Editing a nanobody against a DUF721 domain-containing protein

Our target was a DUF721 domain-containing protein from a Candidatus Saccharibacteria bacterium. The site lay across two helical stretches and their neighbouring loops, a patch of alanines bordered by charged residues.

The target sequence was: MSSSLADLLANRDFEEPAEMLAIKKFVHDAYQSEVEVQIRDSEIIVTTPSAALANTLRLKLPQLRKAAETEKKIVLRIR

The starting nanobody was: DVQLQASGGGSVQAGGSLRLSCVASQNISRFNELGWYRQVPGSQRERVALIYGELDFYAGSVEGRFTISRDNAKNSIYLQMNNLKPEDSAVYYCRAKNSNDYWGQGTQVTVSS

Computed backbone of the complex, before any changes:
């Protein structure tokens, strides 16, 4: 493993919070799609590649919160 | 507050198996995040396997070979390591987390070719 600054930043990204992993896995397993996730103090931002996926996830917010074991507000965005 | 005792490391030939154990001083059901990490001297500690709620996650380098599990009755977390490779050699640390973050003392795994 290289020890350059860019590599160190990439390694820190590899240690994603468990909530982020759970959300990504839920979406991947259910819809064969990838999302980006940002964990903030009071909310979790989930960025989808399409409006269709965003609309689908909006209907599944309770299941998504349960999968992430979170009480934070989930905010859906479209890339 | 919470003590984690890791064990089960040792030396094994490539292709072999080891089972790591981590015993907690408190009921592990209180933690929503249980994991195993490993570290080679001079490198950052890396996540190997994780239980989060009812989900398991693995690093790509160990997927299909390692299995994380828990036994709530024994307050224990396990890592079954099969088809071991020399690059799996490291100190392995268990972790238990809720609002607080607890680590075991580590157990050495050495895989010879």
């Amino acid at each position: 493993m290289s020890s350059s600054l860019a590599d160190l930043l990439a390694n820190r990204d590899f240690e994603e919070p468990a909530e982020m992993l759970a959300i990504k896995k839920f979406v991947h397993d259910a819809y064969q799609s990838e999302v980006e996730v940002q964990i903030r103090d009071s909310e979790i931002i989930v960025t989808t590649p399409s409006a269709a996926l965003a609309n689908t996830l909006r209907l599944k917010l309770p299941q998504l919160r349960k999968a992430a074991e979170t009480e934070k507000k989930i905010v859906l965005r479209i890339r | 507050d919470v003590q984690l005792q890791a064990s089960g490391g040792g030396s094994v030939q490539a292709g072999g198996s080891l089972r790591l154990s981590c015993v907690a001083s408190q009921n592990i059901s209180r933690f929503n995040e249980l994991g195993w990490y490993r570290q080679v001297p001079g490198s950052q500690r890396e996540r190997v396997a994780l239980i989060y709620g009812e989900l398991d996650f693995y690093a790509g380098s160990v997927e299909g070979r390692f299995t994380i599990s828990r036994d709530n009755a024994k307050n224990s977390i396990y890592l079954q390591m099969n088809n071991l490779k020399p690059e799996d050699s490291a100190v392995y640390y268990c972790r238990a987390k809720n609002s607080n973050d607890y680590w075991g003392q580590g157990t050495q795994v050495t895989v010879s070719s």

Every effect described here rested on a computed assessment of a predicted interface, so neither structures nor outcomes were measured. Numbering runs sequentially along each chain, with no antibody scheme. Every edit was made in the binder, and each trial was compared with the running best.

Trial 1 made three edits in CDR2, Y52->L, G53->S and F57->G. Y52 had rested on the target's A18, E19, A22, A68 and E69, hydrogen-bonding to the A68 backbone. G53 had grazed target E69, and F57 had covered target L21, A22 and K25. Predicted binding weakened. No reliable pose emerged, perhaps because both aromatic rings were gone.

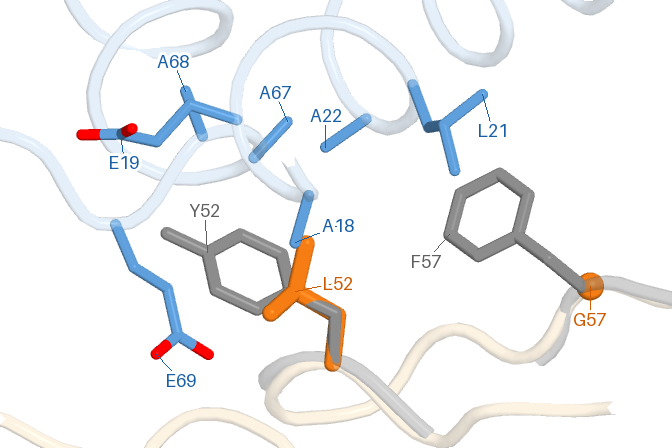
Y52->L and F57->G are laid onto the earlier pose near A18, L21 and A22, with old side chains gray, new ones orange and target residues blue. These views use one predicted model apiece and draw its polar contacts as dashes; the text follows the consensus of the predictions, so the two can differ.

Trial 2 combined L50->Q, G53->P and F57->P. L50 had only brushed target A18 and L21. The set was predicted to weaken binding and left the binder's placement uncertain. Two prolines may have distorted CDR2.

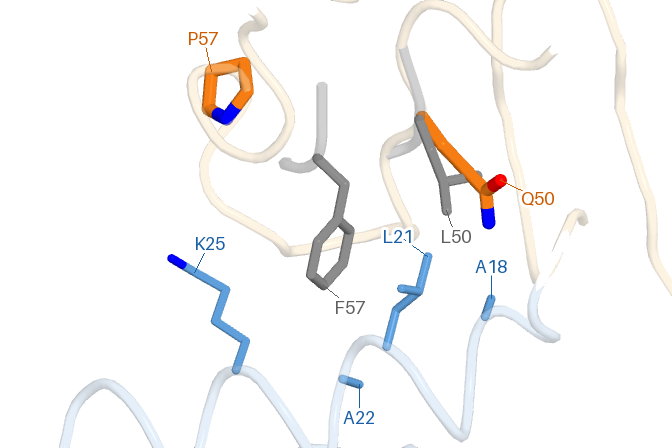
F57->P and L50->Q are overlaid on the earlier pose beside target A18, L21, A22 and K25.

In trial 3, Y52->R and F57->E put charges in place of the two rings that shared target A22. Modelled binding was weaker, with no dependable pose. Charged groups probably suited this alanine-rich surface poorly.

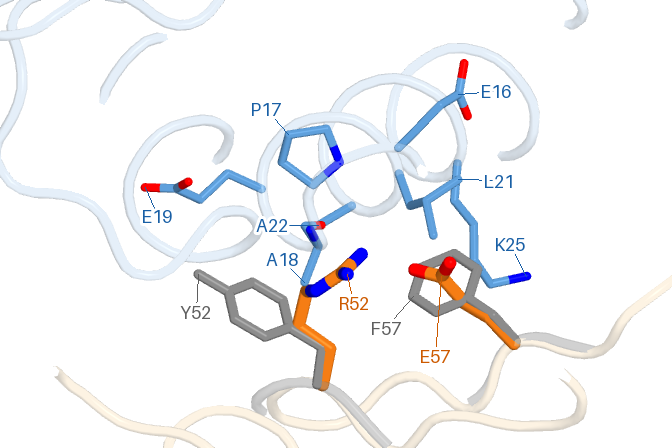
Y52->R and F57->E appear on the earlier pose with target A18, E19, L21 and K25.

Trial 4 paired Y52->R with F57->I and added E33->S, at a CDR1 residue that had leaned on target A18. It was predicted to weaken binding. The pose was unresolved, so contacts could not show which edit mattered.

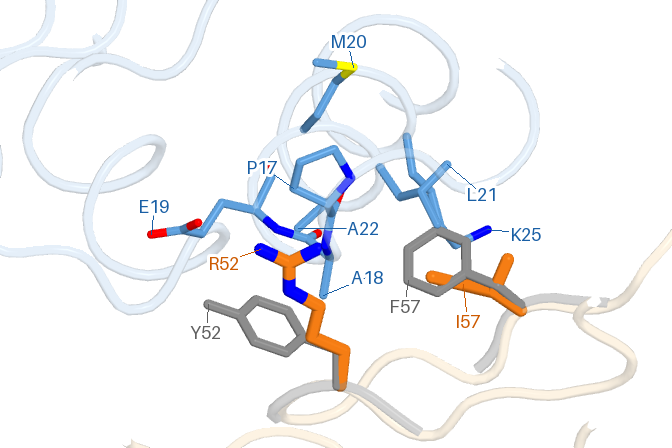
Y52->R and F57->I are superimposed on the earlier pose near target A18, L21 and A22.

Trial 5 tried Y52->F and G53->N, at the residues facing target A68 and E69. Expected binding weakened, and no trustworthy pose was available to explain why.

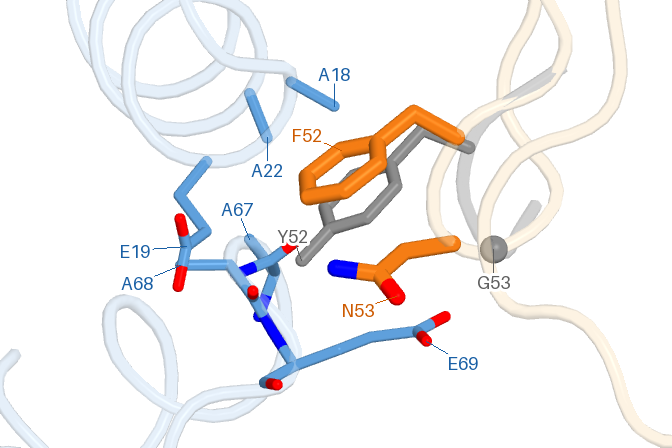
Y52->F and G53->N are set on the earlier pose by target A22, A68 and E69.

Trial 6 made Y52->W and F57->P, enlarging the ring over target A18 and removing the aromatic one over L21. The prediction was weaker binding, without a settled pose. Either the added bulk or the proline's rigid backbone might have been responsible.

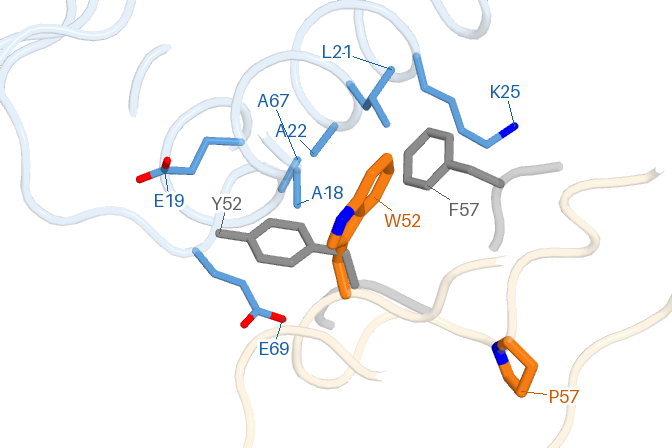
Y52->W and F57->P are placed on the earlier pose against target A18, L21, A22 and K25.

Trial 7 introduced G53->R beside target E69 and F57->V over L21, A22 and K25. Computed binding weakened, and the placement was unclear. Valine may have been too short to replace the ring. The starting design remained the running best.

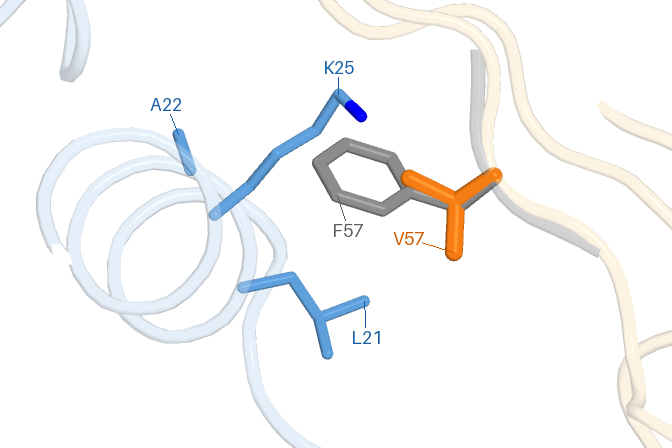
F57->V is overlaid on the earlier pose with target L21, A22 and K25.

Trial 8 joined N32->K with Y52->F. N32 had just reached target E69, while Y52 had bonded to the A68 backbone. The pair was predicted to strengthen binding greatly and became the running best. K32 lay against target E69 and hydrogen-bonded to its backbone. F52 lost the tyrosine's bond but kept its packing, and binder E33 now sat near the like charge of target E19. Lysine's longer reach plausibly helped, since Y52->F had also appeared in trial 5, but neither edit was tested alone.

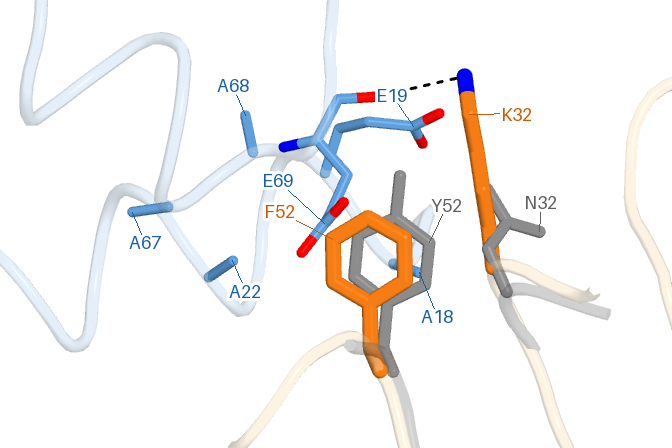
Y52->F and N32->K are shown with target A18, A22, A68 and E69.

Trial 9 made F52->R and F57->I, where the rings had covered the target's alanine patch and its L21 and K25. Predicted binding weakened sharply. No reliable pose remained, consistent with a need for broad nonpolar contact there.

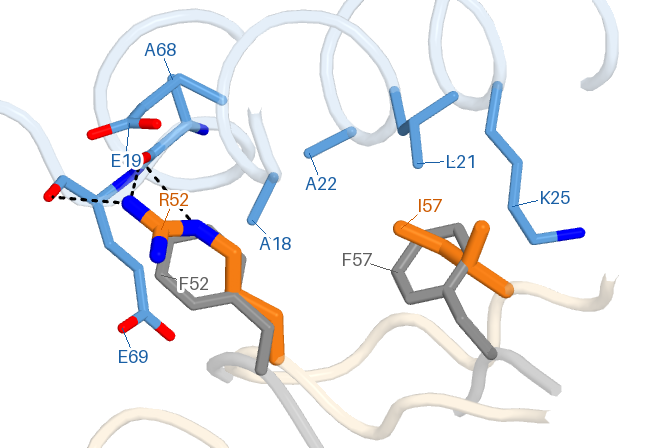
F52->R and F57->I appear beside target A18, L21, A22 and K25.

Trial 10 combined G53->H, L55->E and R95->Q. L55 had rested on target A22 and K25, and R95, in CDR3, had formed a salt bridge with target E15. Binding was modelled as much weaker, with an uncertain pose. Losing both a nonpolar contact and a charge pair was a plausible cause.

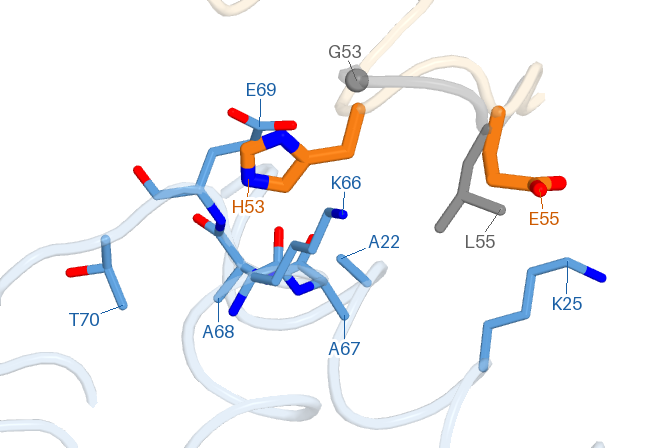
L55->E and G53->H are laid onto the earlier pose near target A22, K25 and E69.

Trial 11 made L55->W, D56->T and D101->S. The leucine had touched target A22 and K25, whereas neither aspartate had a lasting contact. These edits were predicted to strengthen binding, and all were carried forward. W55 kept the leucine's partners, reached target F26 and A67, and hydrogen-bonded to the A67 backbone. T56 and S101 made no consistent contact. A large ring bridging both helical stretches seemed the likeliest explanation, though it was not isolated.

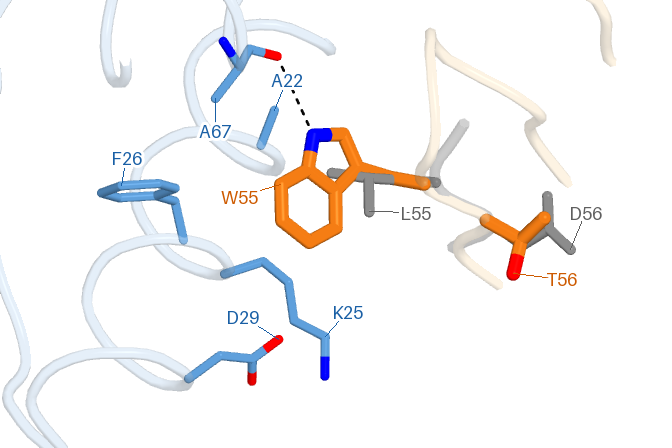
L55->W and D56->T are drawn with target A22, K25, F26 and A67.

Trial 12 restored three starting residues through K32->N, F52->Y and W55->L. K32 and W55 had bonded to the target backbone at E69 and A67, and F52 had covered the alanines. Expected binding weakened greatly. The tyrosine's bond to target A68 returned and binder E33 no longer sat close to target E19, but the bonds to E69 and A67 and the F26 contact vanished. Apparently the retained T56 and S101 could not compensate.

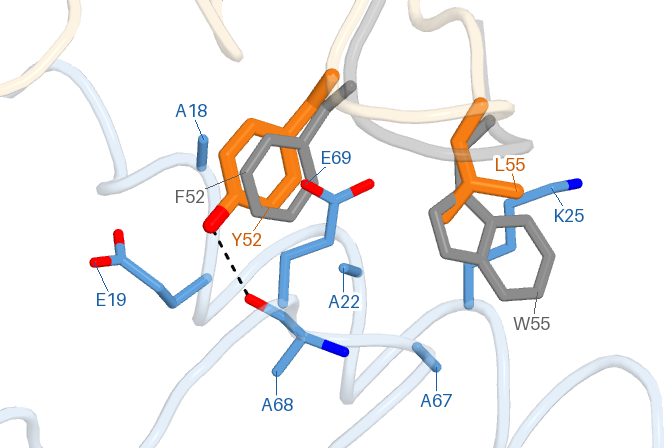
F52->Y and W55->L are seen against target A22, K25, A67 and A68.

Trial 13 tried L50->M, at a contact with target A18, and F57->Y, over target L21 and K25. The pair was predicted to weaken binding. M50 still met A18, but the pose shifted and Y57 had no stable contact. Binder W55 traded target F26 for L21, and binder E33 left A18. The shift may have loosened the overall fit.

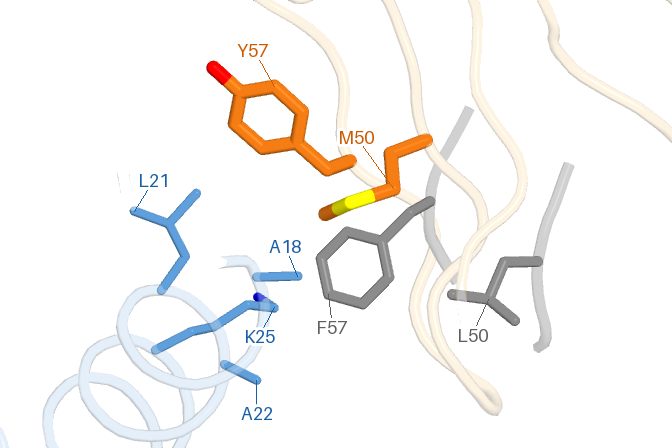
F57->Y and L50->M are shown near target A18, L21, A22 and K25.

Trial 14 made F52->L, W55->H and F57->Y, changing the three rings that lined the target helix from A18 to F26. Modelled binding weakened. L52 lost target E19 and A22, and H55 only skimmed A67. Y57 did lie on L21, A22 and K25 this time, so the smaller side chains at 52 and 55 were the likelier cause.

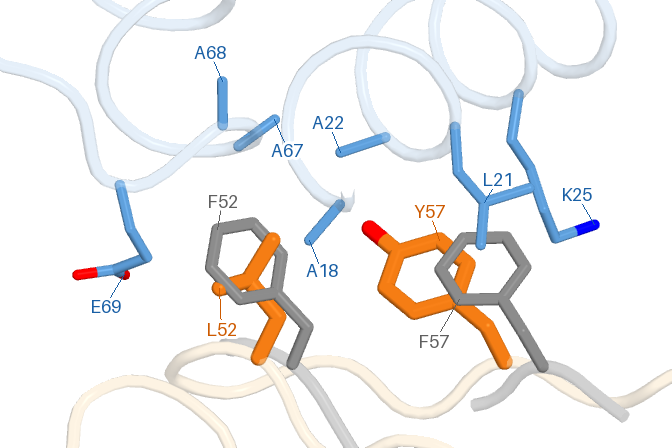
F52->L and F57->Y appear with target A18, L21, K25 and A68.

In trial 15, the edits were E33->A and R95->L. E33 had touched target A18 near E19, and R95 had paired with target E15. Binding was predicted to weaken substantially, and no clear pose formed. Any relief of repulsion was probably outweighed by lost contacts.

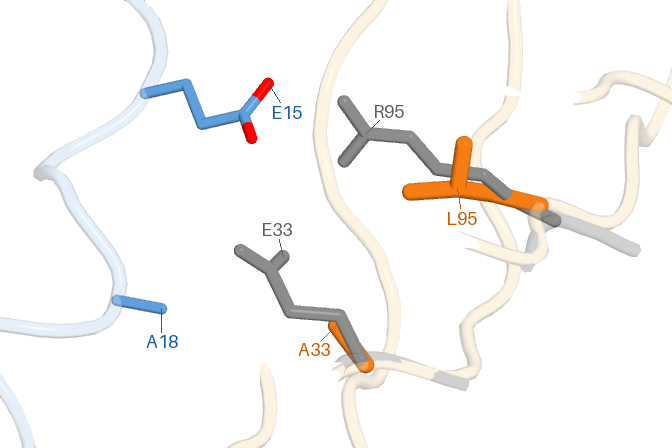
E33->A and R95->L are drawn beside target E15 and A18.

Trial 16 made E33->V, G53->R and R95->K, at residues facing target A18, E69 and E15 respectively. Computed binding was far weaker and the pose undetermined. Keeping a positive charge at 95 was not enough in this combination.

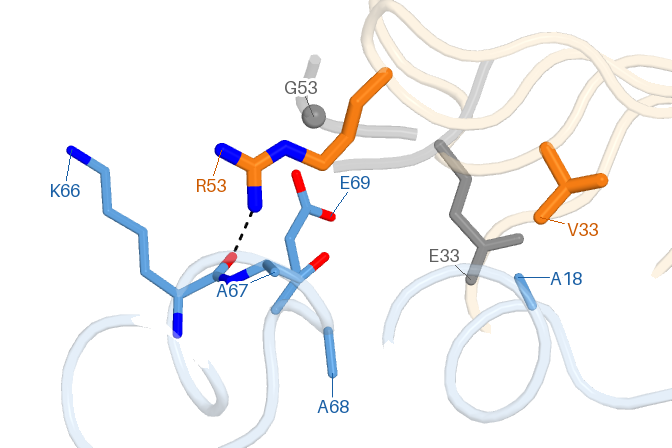
G53->R and E33->V are seen with target A18, A67 and E69.

Trial 17 combined K32->T, F52->L and G53->Y, all at residues that had touched target E69. Predicted binding weakened markedly, without a credible pose. Threonine probably could not reach the backbone as lysine had, and leucine offered less surface than the ring.

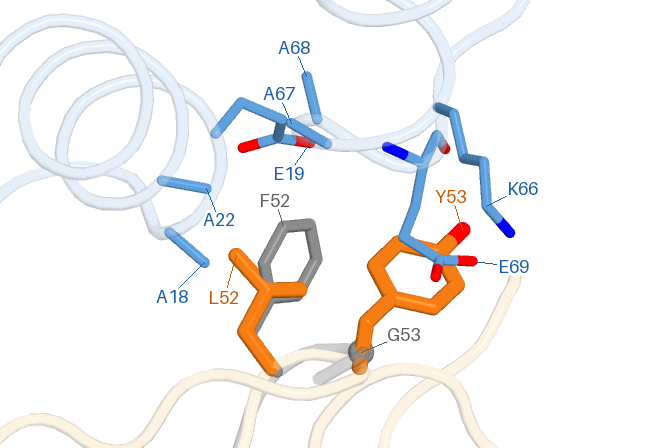
F52->L and G53->Y are superimposed on the earlier pose near target A22, A68 and E69.

Trial 18 made G53->N, E54->K and N100->R. G53 had lightly touched target E69, and the other two had no persistent partner. The set was predicted to strengthen binding and became the running best. N53 rested on E69 and hydrogen-bonded to the backbone of target K66 and A67, while binder W55 lost its own bond to A67. K54 and R100 found no steady partner. The amide may have suited the exposed backbone at the helix end, and added positive charge may have suited the acidic site. Yet G53->N had also been part of trial 5, so its value may have depended on the accompanying residues.

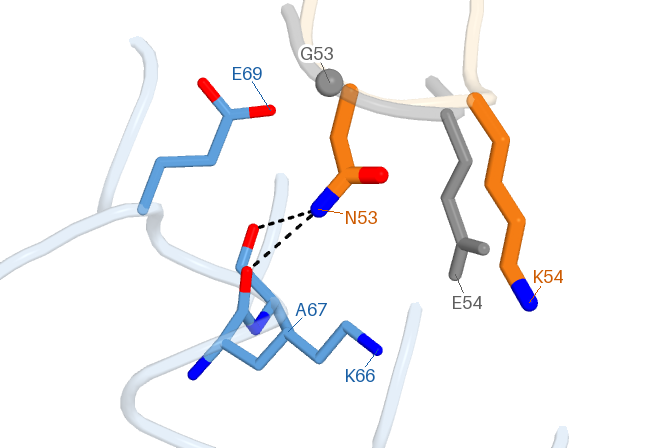
G53->N and E54->K are shown beside target K66, A67 and E69.

That design was the overall best, carrying N32->K, Y52->F, G53->N, E54->K, L55->W, D56->T, N100->R and D101->S. Its interface was confidently modelled, and its predicted binding was far stronger than the starting design's.

Its sequence was: DVQLQASGGGSVQAGGSLRLSCVASQNISRFKELGWYRQVPGSQRERVALIFNKWTFYAGSVEGRFTISRDNAKNSIYLQMNNLKPEDSAVYYCRAKNSRSYWGQGTQVTVSS

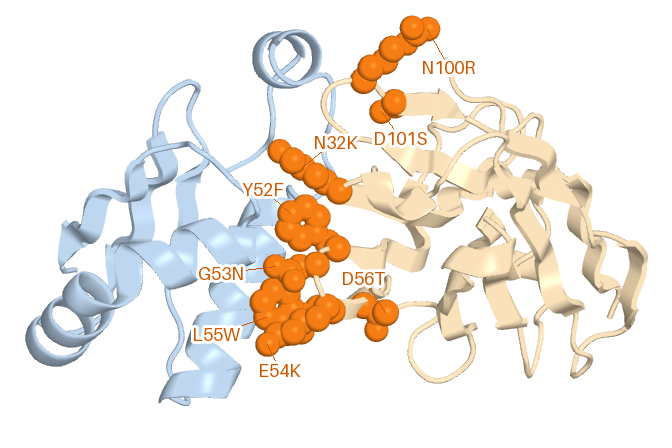
The whole final complex is shown with the target pale blue, the binder pale orange and side chains that differ from the start as orange spheres.

So what did this target want? The predictions favored an aromatic core on the binder, with F52 over the alanine patch, W55 spanning target A22, K25, F26 and A67, and F57 on L21 and K25. Beside that core they favored side chains able to donate hydrogen bonds to the target backbone, K32 to E69 and N53 to K66 and A67. At the other edge, binder R47 and R95 formed salt bridges with target E15, and binder Y37 hydrogen-bonded to it. The predictions disfavored combinations that shrank or charged the core residues, put prolines in CDR2, shortened K32 or replaced R95. Because the edits always came in groups, each single-position preference remained an inference.